Target, embryo-specific protein ATS3B-like isoform X3 from chickpea (Cicer arietinum), possibly a single domain of it: MKRKKNLDKLNCNYRVAIKTSCLSPLITNDRITLLFGNATRYETVYVENVGGPNSKTRLEPCKTDVLDLEGPCGYNICKVLIYRSRPHNGVRRPNDDRWIVESVTIDDYRKPPITFYYKPNYIIPDDGFGYGPNYCHRD

Starting design, a 68-residue minibinder: RKKEEEEFRAIEKEAAHLLRQLLRKRRMLKSNKKMGKKVRRIIKRMMRRLMKMLNKLLRMLEKMMRER

Two binder helices lie across the target's strands, which present L35, L81, Y83, F129 and Y131 alongside the positively charged R31 and K79. Target loops add Y42, E43, V47 and E48. Every structure and outcome here is computed, and none is confirmed by experiment.

## Candidate 1

Problem: Binder A16 rests on target F129, and binder K30 grazes target E48. Classify the predicted effect of A16I with K30R on binding as increased, decreased or unchanged.

Solution: Increased. I16 stays on F129, R30 still only grazes E48, and binder L23 now packs against target Y83. The larger hydrophobic side chain at 16 may fill the space beside the ring better, though neither replacement is tested alone. Both are carried forward in the new running best.

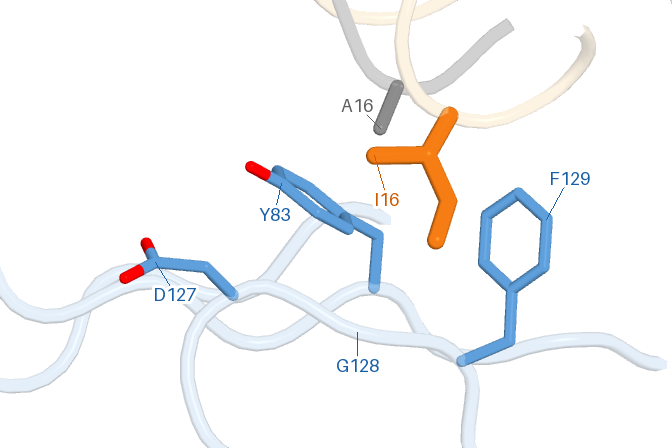
A16I near target Y83 and F129, with the old side chain gray, the new one orange and target residues blue. Throughout, dashed lines are the polar contacts of just the one model drawn; the discussion ignores those that don't recur across predictions.

## Candidate 2

Problem: Binder N55 lies against target Y42 and hydrogen-bonds to target K79, which binder L58 also touches. What happens to predicted affinity when N55S and L58K are introduced?

Solution: It falls sharply, and the binder has no reliable placement. Serine may be too short for the hydrogen bond, and a lysine beside K79 probably meets charge repulsion.

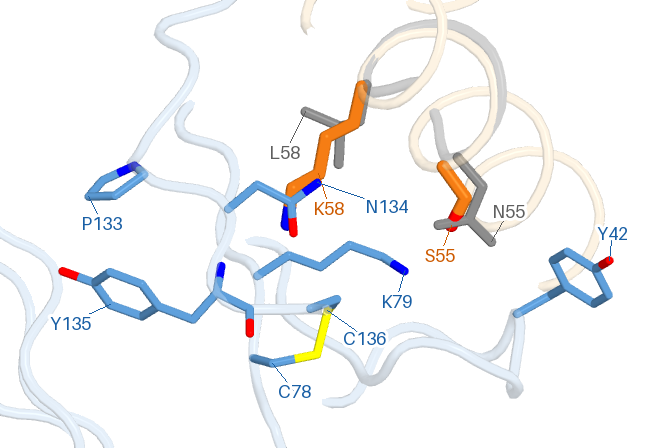
N55S and L58K, overlaid on the earlier pose, near target Y42 and K79.

## Candidate 3

Problem: Binder E12 lies against target F129 and Y131, hydrogen-bonding to the latter, while binder A15 sits on F129. Is the modelled effect of E12Q with A15E positive, negative or null?

Solution: Strongly negative, with no dependable pose. Glutamine can still hydrogen-bond, so the likelier culprit is E15, which would press a larger, charged group against an aromatic face.

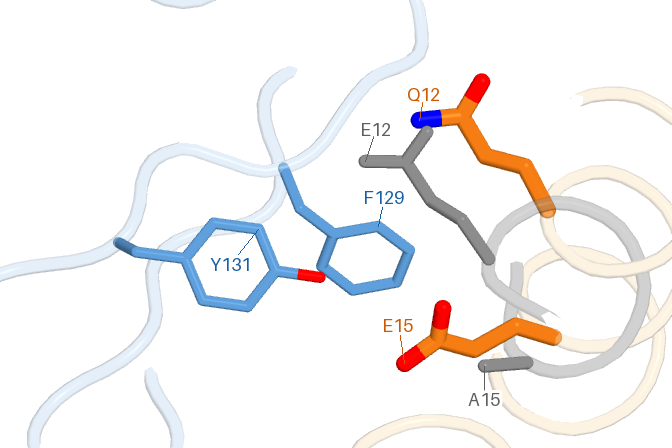
E12Q and A15E beside target F129 and Y131.

## Candidate 4

Problem: Binder M47 brushes target T44, and binder R48 has no stable contact. Tell me whether the M47V, R48H variant gains or loses predicted affinity.

Solution: Neither; it is about the same, and the running best stays. V47 makes no lasting contact, while H48 settles on target Y42 and binder N55 stops packing there. One contact may simply substitute for another.

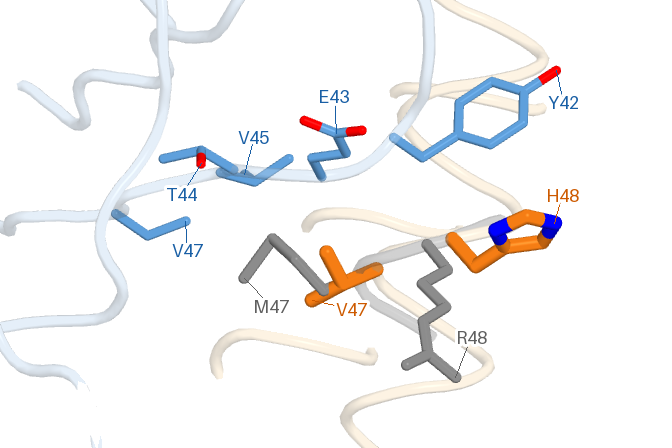
M47V and R48H near target Y42, E43 and T44.

## Candidate 5

Problem: Binder A15 lies on target F129, and binder R26 just reaches target E48. What would you expect from A15I with R26I?

Solution: Expect weaker binding. I15 keeps F129 and I26 finds target Y46, but the binder shifts. Its E62 gains a salt bridge to target K79 and its M65 meets target Y131, while its L23, L54 and L58 leave target Y83, F129 and K79, respectively. Extra bulk at 15 may lever the helices out of place.

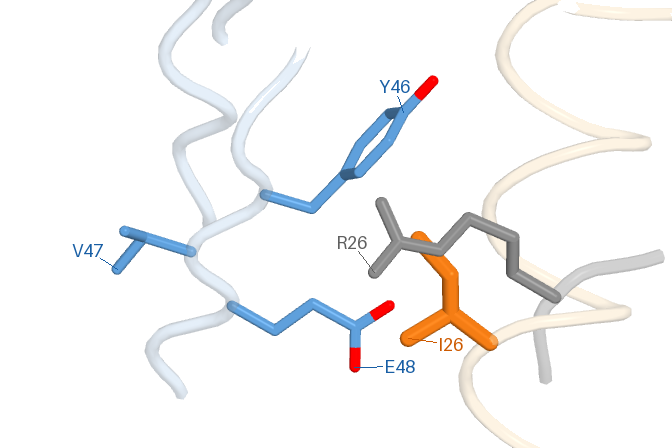
R26I near target Y46, V47 and E48.

## Candidate 6

Problem: Binder I16 touches target F129, and binder M47 skims target T44. Binder R27 is near the like-charged target R31, and binder L22 has no regular partner. Are I16F, L22Y, R27T and M47Q predicted to increase binding, decrease it or leave it unchanged?

Solution: Decrease it greatly, leaving no trustworthy pose. A rigid ring at 16 may crowd F129, but four simultaneous replacements obscure the cause.

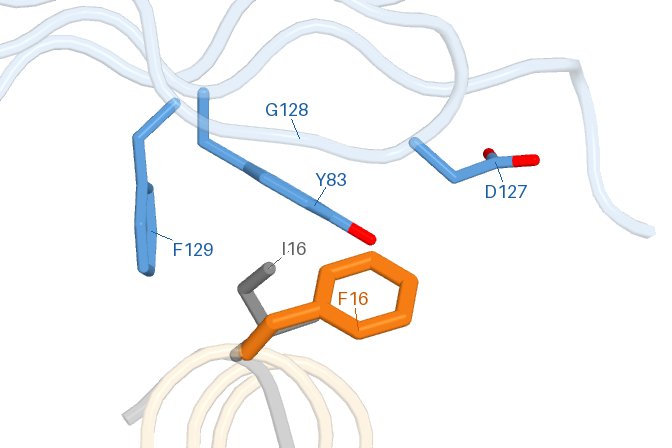
I16F beside target Y83, D127 and F129.

## Candidate 7

Problem: Binder I16, L19 and L54 all pack against target F129, with L19 also on target Y83 and L54 on target L81. Binder R59 has no stable contact. How does modelled affinity respond to I16V, L19Y, L54K and R59H?

Solution: It drops steeply, and no convincing pose emerges. K54 would put a charge into a hydrophobic patch, and Y19 may be too bulky, so either could be responsible.

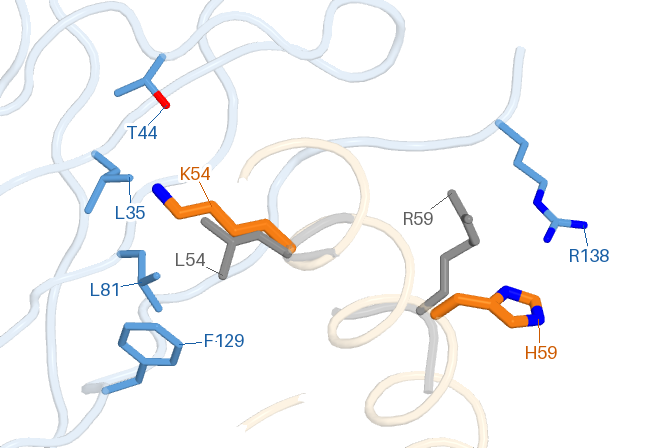
L54K and R59H, overlaid on the earlier pose, with target L35, L81, F129 and R138.

## Candidate 8

Problem: Binder A15 meets target F129, and binder M51 lies on target Y42 and T44. Binder R27 is close to target R31, while binder L22 lacks a steady partner. Is the computed effect of A15R, L22R, R27N and M51L positive, negative or null?

Solution: Very negative, with the binder's position uncertain. A long, charged R15 plausibly fits poorly against F129, though the other replacements may contribute.

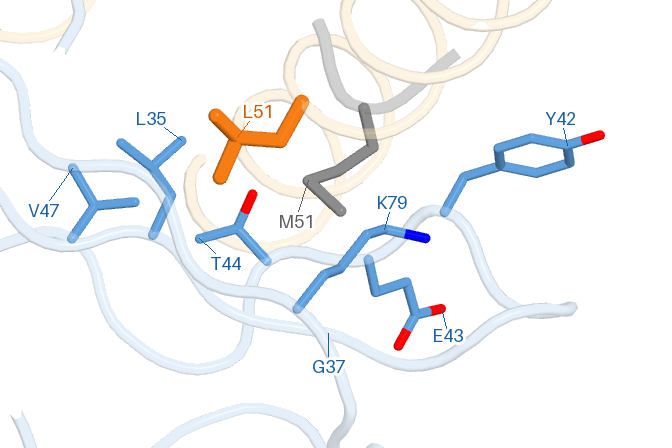
M51L, overlaid on the earlier pose, near target L35, Y42 and T44.

## Candidate 9

Problem: Binder A15 rests on target F129, and binder L50 lightly touches target L35. Does the A15F, L50I variant gain or lose predicted affinity?

Solution: It loses a great deal. F15 still reaches F129, but binder L54 comes off that ring and I50 has no lasting contact. Every larger residue tried at 15 accompanies a loss, which suggests a tight space, although none is tested alone.

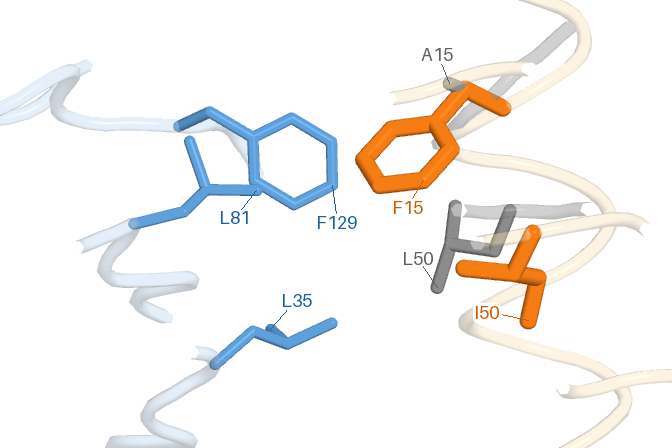
A15F and L50I with target L35, L81 and F129.

## Candidate 10

Problem: Binder E12 touches target F129 and Y131 and hydrogen-bonds to Y131, while binder L50 grazes target L35. What would you expect from E12M with L50I?

Solution: Expect much weaker binding, with no settled pose. Methionine cannot match glutamate's hydrogen bond to the tyrosine. However, L50I also appears in the previous large loss, so it remains a suspect.

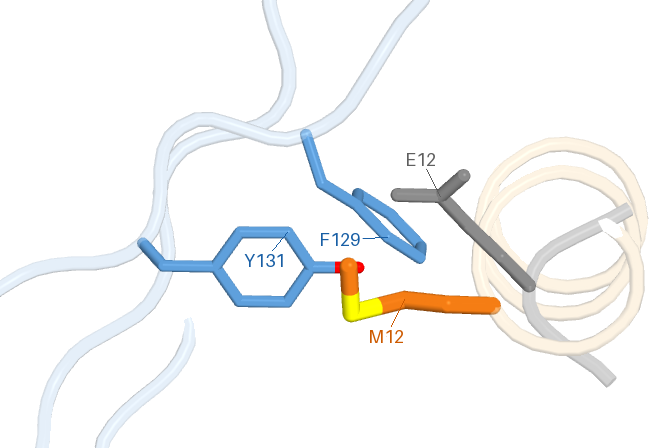
E12M, overlaid on the earlier pose, beside target F129 and Y131.

## Candidate 11

Problem: Binder I16 and L54 lie on target F129, with L54 also on target L81. Binder R26 and M47 brush target E48 and T44, respectively. Classify the predicted effect of I16R, R26Y, M47F and L54W on binding.

Solution: Essentially unchanged, so none is kept. R16 packs against target Y83 and F129 and hydrogen-bonds to the backbone of target D127. Y26 and F47 meet target Y46, W54 spreads over target L35, F36, K79, V80 and L81, and binder L19 reaches L35. Binder L23, N55 and L58 lose packing, which may cancel these gains.

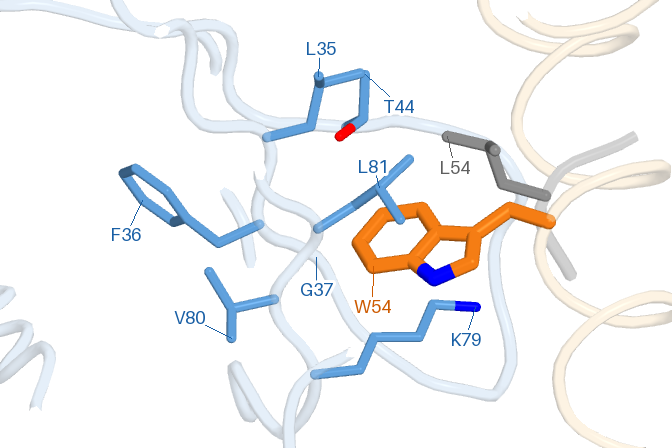
L54W among target L35, F36, K79, V80 and L81.

## Candidate 12

Problem: Binder M47 skims target T44, and binder K52 skims target Y42. What happens to predicted affinity with M47L and K52I?

Solution: It holds steady, and the running best stays. L47 packs against target T44 and Y46, while I52 has no regular contact. Binder E62 gains a hydrogen bond to target N134, and binder N55 stops packing against Y42. These peripheral contacts seem to matter little on balance.

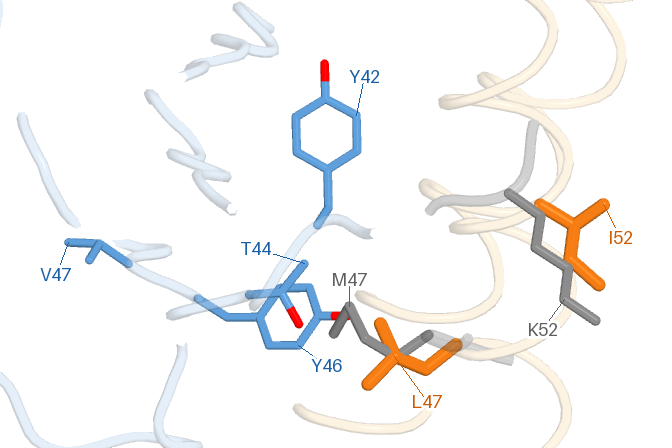
M47L and K52I near target Y42, T44 and Y46.

## Candidate 13

Problem: Binder I16 sits on target F129, and binder L58 on target K79. Is the modelled effect of I16V with L58E positive, negative or null?

Solution: Roughly null, and neither is adopted. V16 touches target Y83 and F129, while E58 forms a salt bridge with K79 and a hydrogen bond to target Y42. Binder R20 reaches target D127 and binder R27 moves away from target R31, but binder N55 loses its packing against Y42. The contrast with candidate 2 suggests that K79 accepts an acidic neighbor more readily than a basic one.

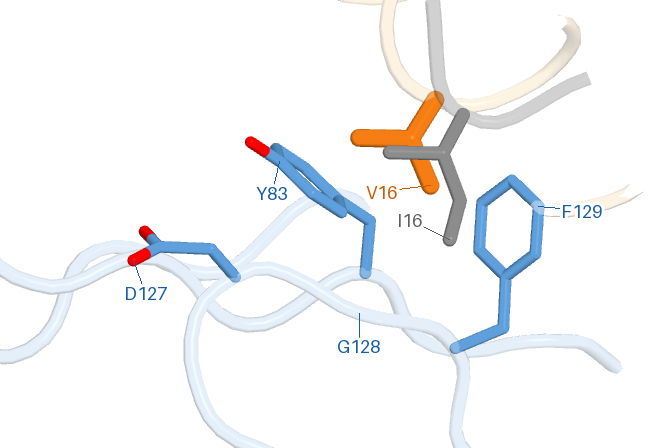
I16V beside target Y83, D127 and F129.

## Candidate 14

Problem: Binder K44 has no stable contact, and binder K52 only brushes target Y42. Tell me whether K44D with K52W gains or loses computed affinity.

Solution: Neither, so the running best stands. Both new side chains lack steady contacts, which probably explains the tolerance. Nearby, binder L54 and L58 pick up Y42, binder N55 trades its packing there for target R41, and binder M51 leaves target T44.

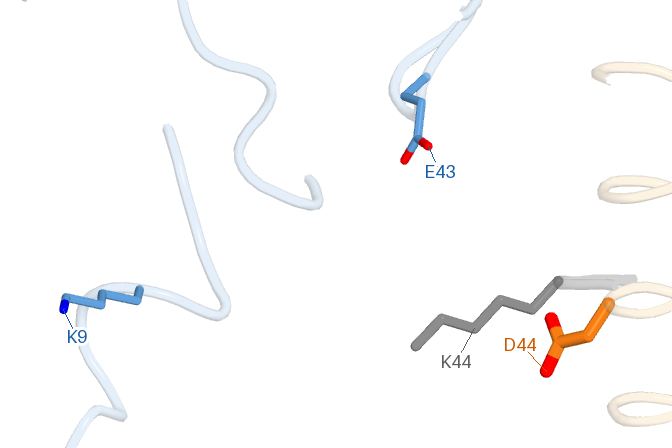
K44D with target K9 and E43.

## Candidate 15

Problem: Binder I16 packs against target F129, while binder N55 touches target Y42 and hydrogen-bonds to target K79. What would you expect from I16F with N55R?

Solution: Expect far weaker binding, without a reliable pose. Arginine would bring a positive charge toward K79 in place of a hydrogen-bond acceptor. I16F also features in an earlier large loss, so either replacement may be to blame.

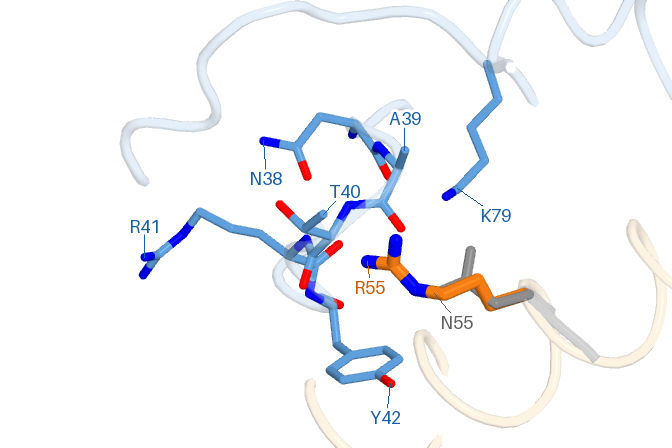
N55R, overlaid on the earlier pose, near target R41, Y42 and K79.

## Candidate 16

Problem: Binder I16 lies on target F129, binder L23 on target T33 and Y83, and binder L61 on target Y131. Binder R26 grazes target E48. Is predicted binding increased, decreased or unchanged by I16M, L23Q, R26V and L61F?

Solution: Greatly decreased. M16 touches Y83 and F129, F61 stays on Y131, and V26 has no lasting contact. Q23 hydrogen-bonds to T33 but gives up leucine's packing. That lost hydrophobic cover may matter, though the contacts do not fully explain so large a drop.

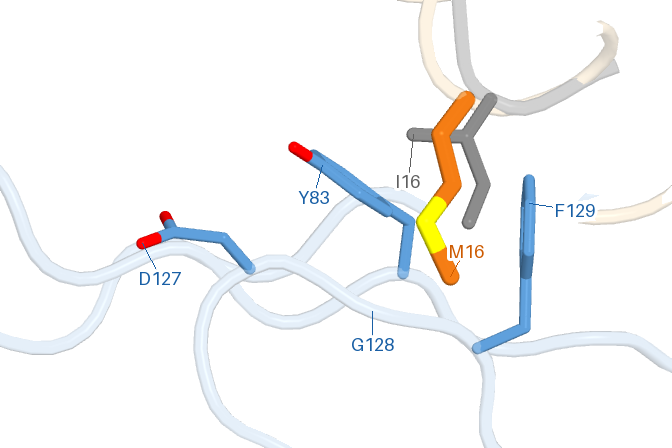
I16M beside target Y83, D127 and F129.

## Candidate 17

Problem: Binder R20 lies against target Y83, and binder L61 against target Y131. Binder K52 brushes target Y42, and binder E7 has no steady partner. What happens to predicted affinity with E7I, R20Q, K52R and L61I?

Solution: It rises, and all four are carried forward. Q20 hydrogen-bonds to Y83, I61 keeps Y131, R52 grazes target E43, and I7 makes no stable contact. The pose shifts, bringing binder N55 onto E43 and moving binder L58 from target K79 to target L81 and F129. Binder L54 leaves F129, and binder M51 leaves target T44. A better hydrophobic setting for L58 may help, but no single replacement can be credited.

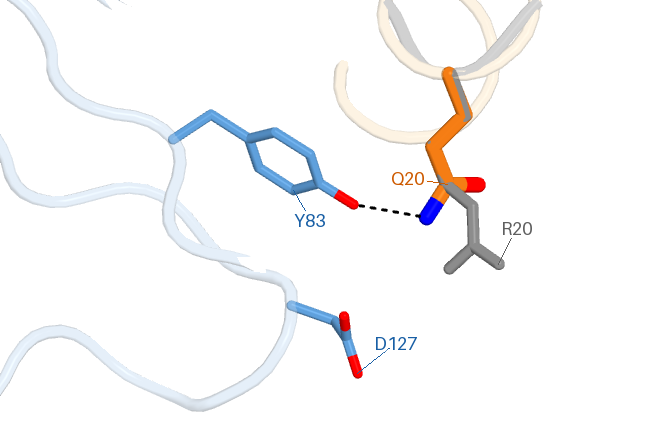
R20Q near target Y83 and D127.

## What the predictions favor

Candidate 17 is the overall best. It carries E7I, A16I, R20Q, K30R, K52R and L61I, with a confidently modelled interface and predicted binding far stronger than the starting design's.

Final sequence: RKKEEEIFRAIEKEAIHLLQQLLRKRRMLRSNKKMGKKVRRIIKRMMRRLMRMLNKLLRMIEKMMRER

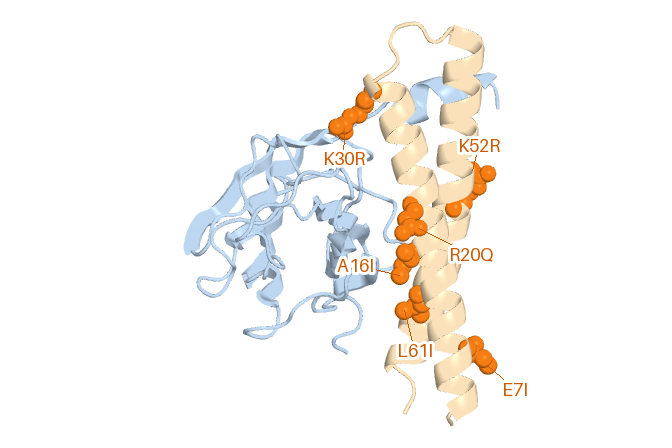
The final complex, with the target pale blue, the binder pale orange and side chains that differ from the start as orange spheres.

The predictions favor hydrophobic cover over the target's strands. Binder A15, I16, L19 and L58 gather around target F129, binder I16, L19 and L23 cover target Y83, and binder I61 and M65 lie on target Y131. Position 15 appears to need a small side chain. Isoleucine suits 16, where valine and arginine also appear tolerated.

Polar partners are favored around this patch. Binder E12 and Q20 hydrogen-bond to target Y131 and Y83, respectively, and binder N55 to the backbone of target Y42. Salt bridges join binder R26 to target E48 and binder E62 to target K79. Binder positions 44, 47, 48 and 52 seem more forgiving.

Since replacements always come in groups, the cautions are inferences. The predictions argue against bulk at binder position 15, phenylalanine at 16, isoleucine at 50, polar residues at 23 or 54, giving up E12 or N55, and positive charge at 55 or 58 near target K79.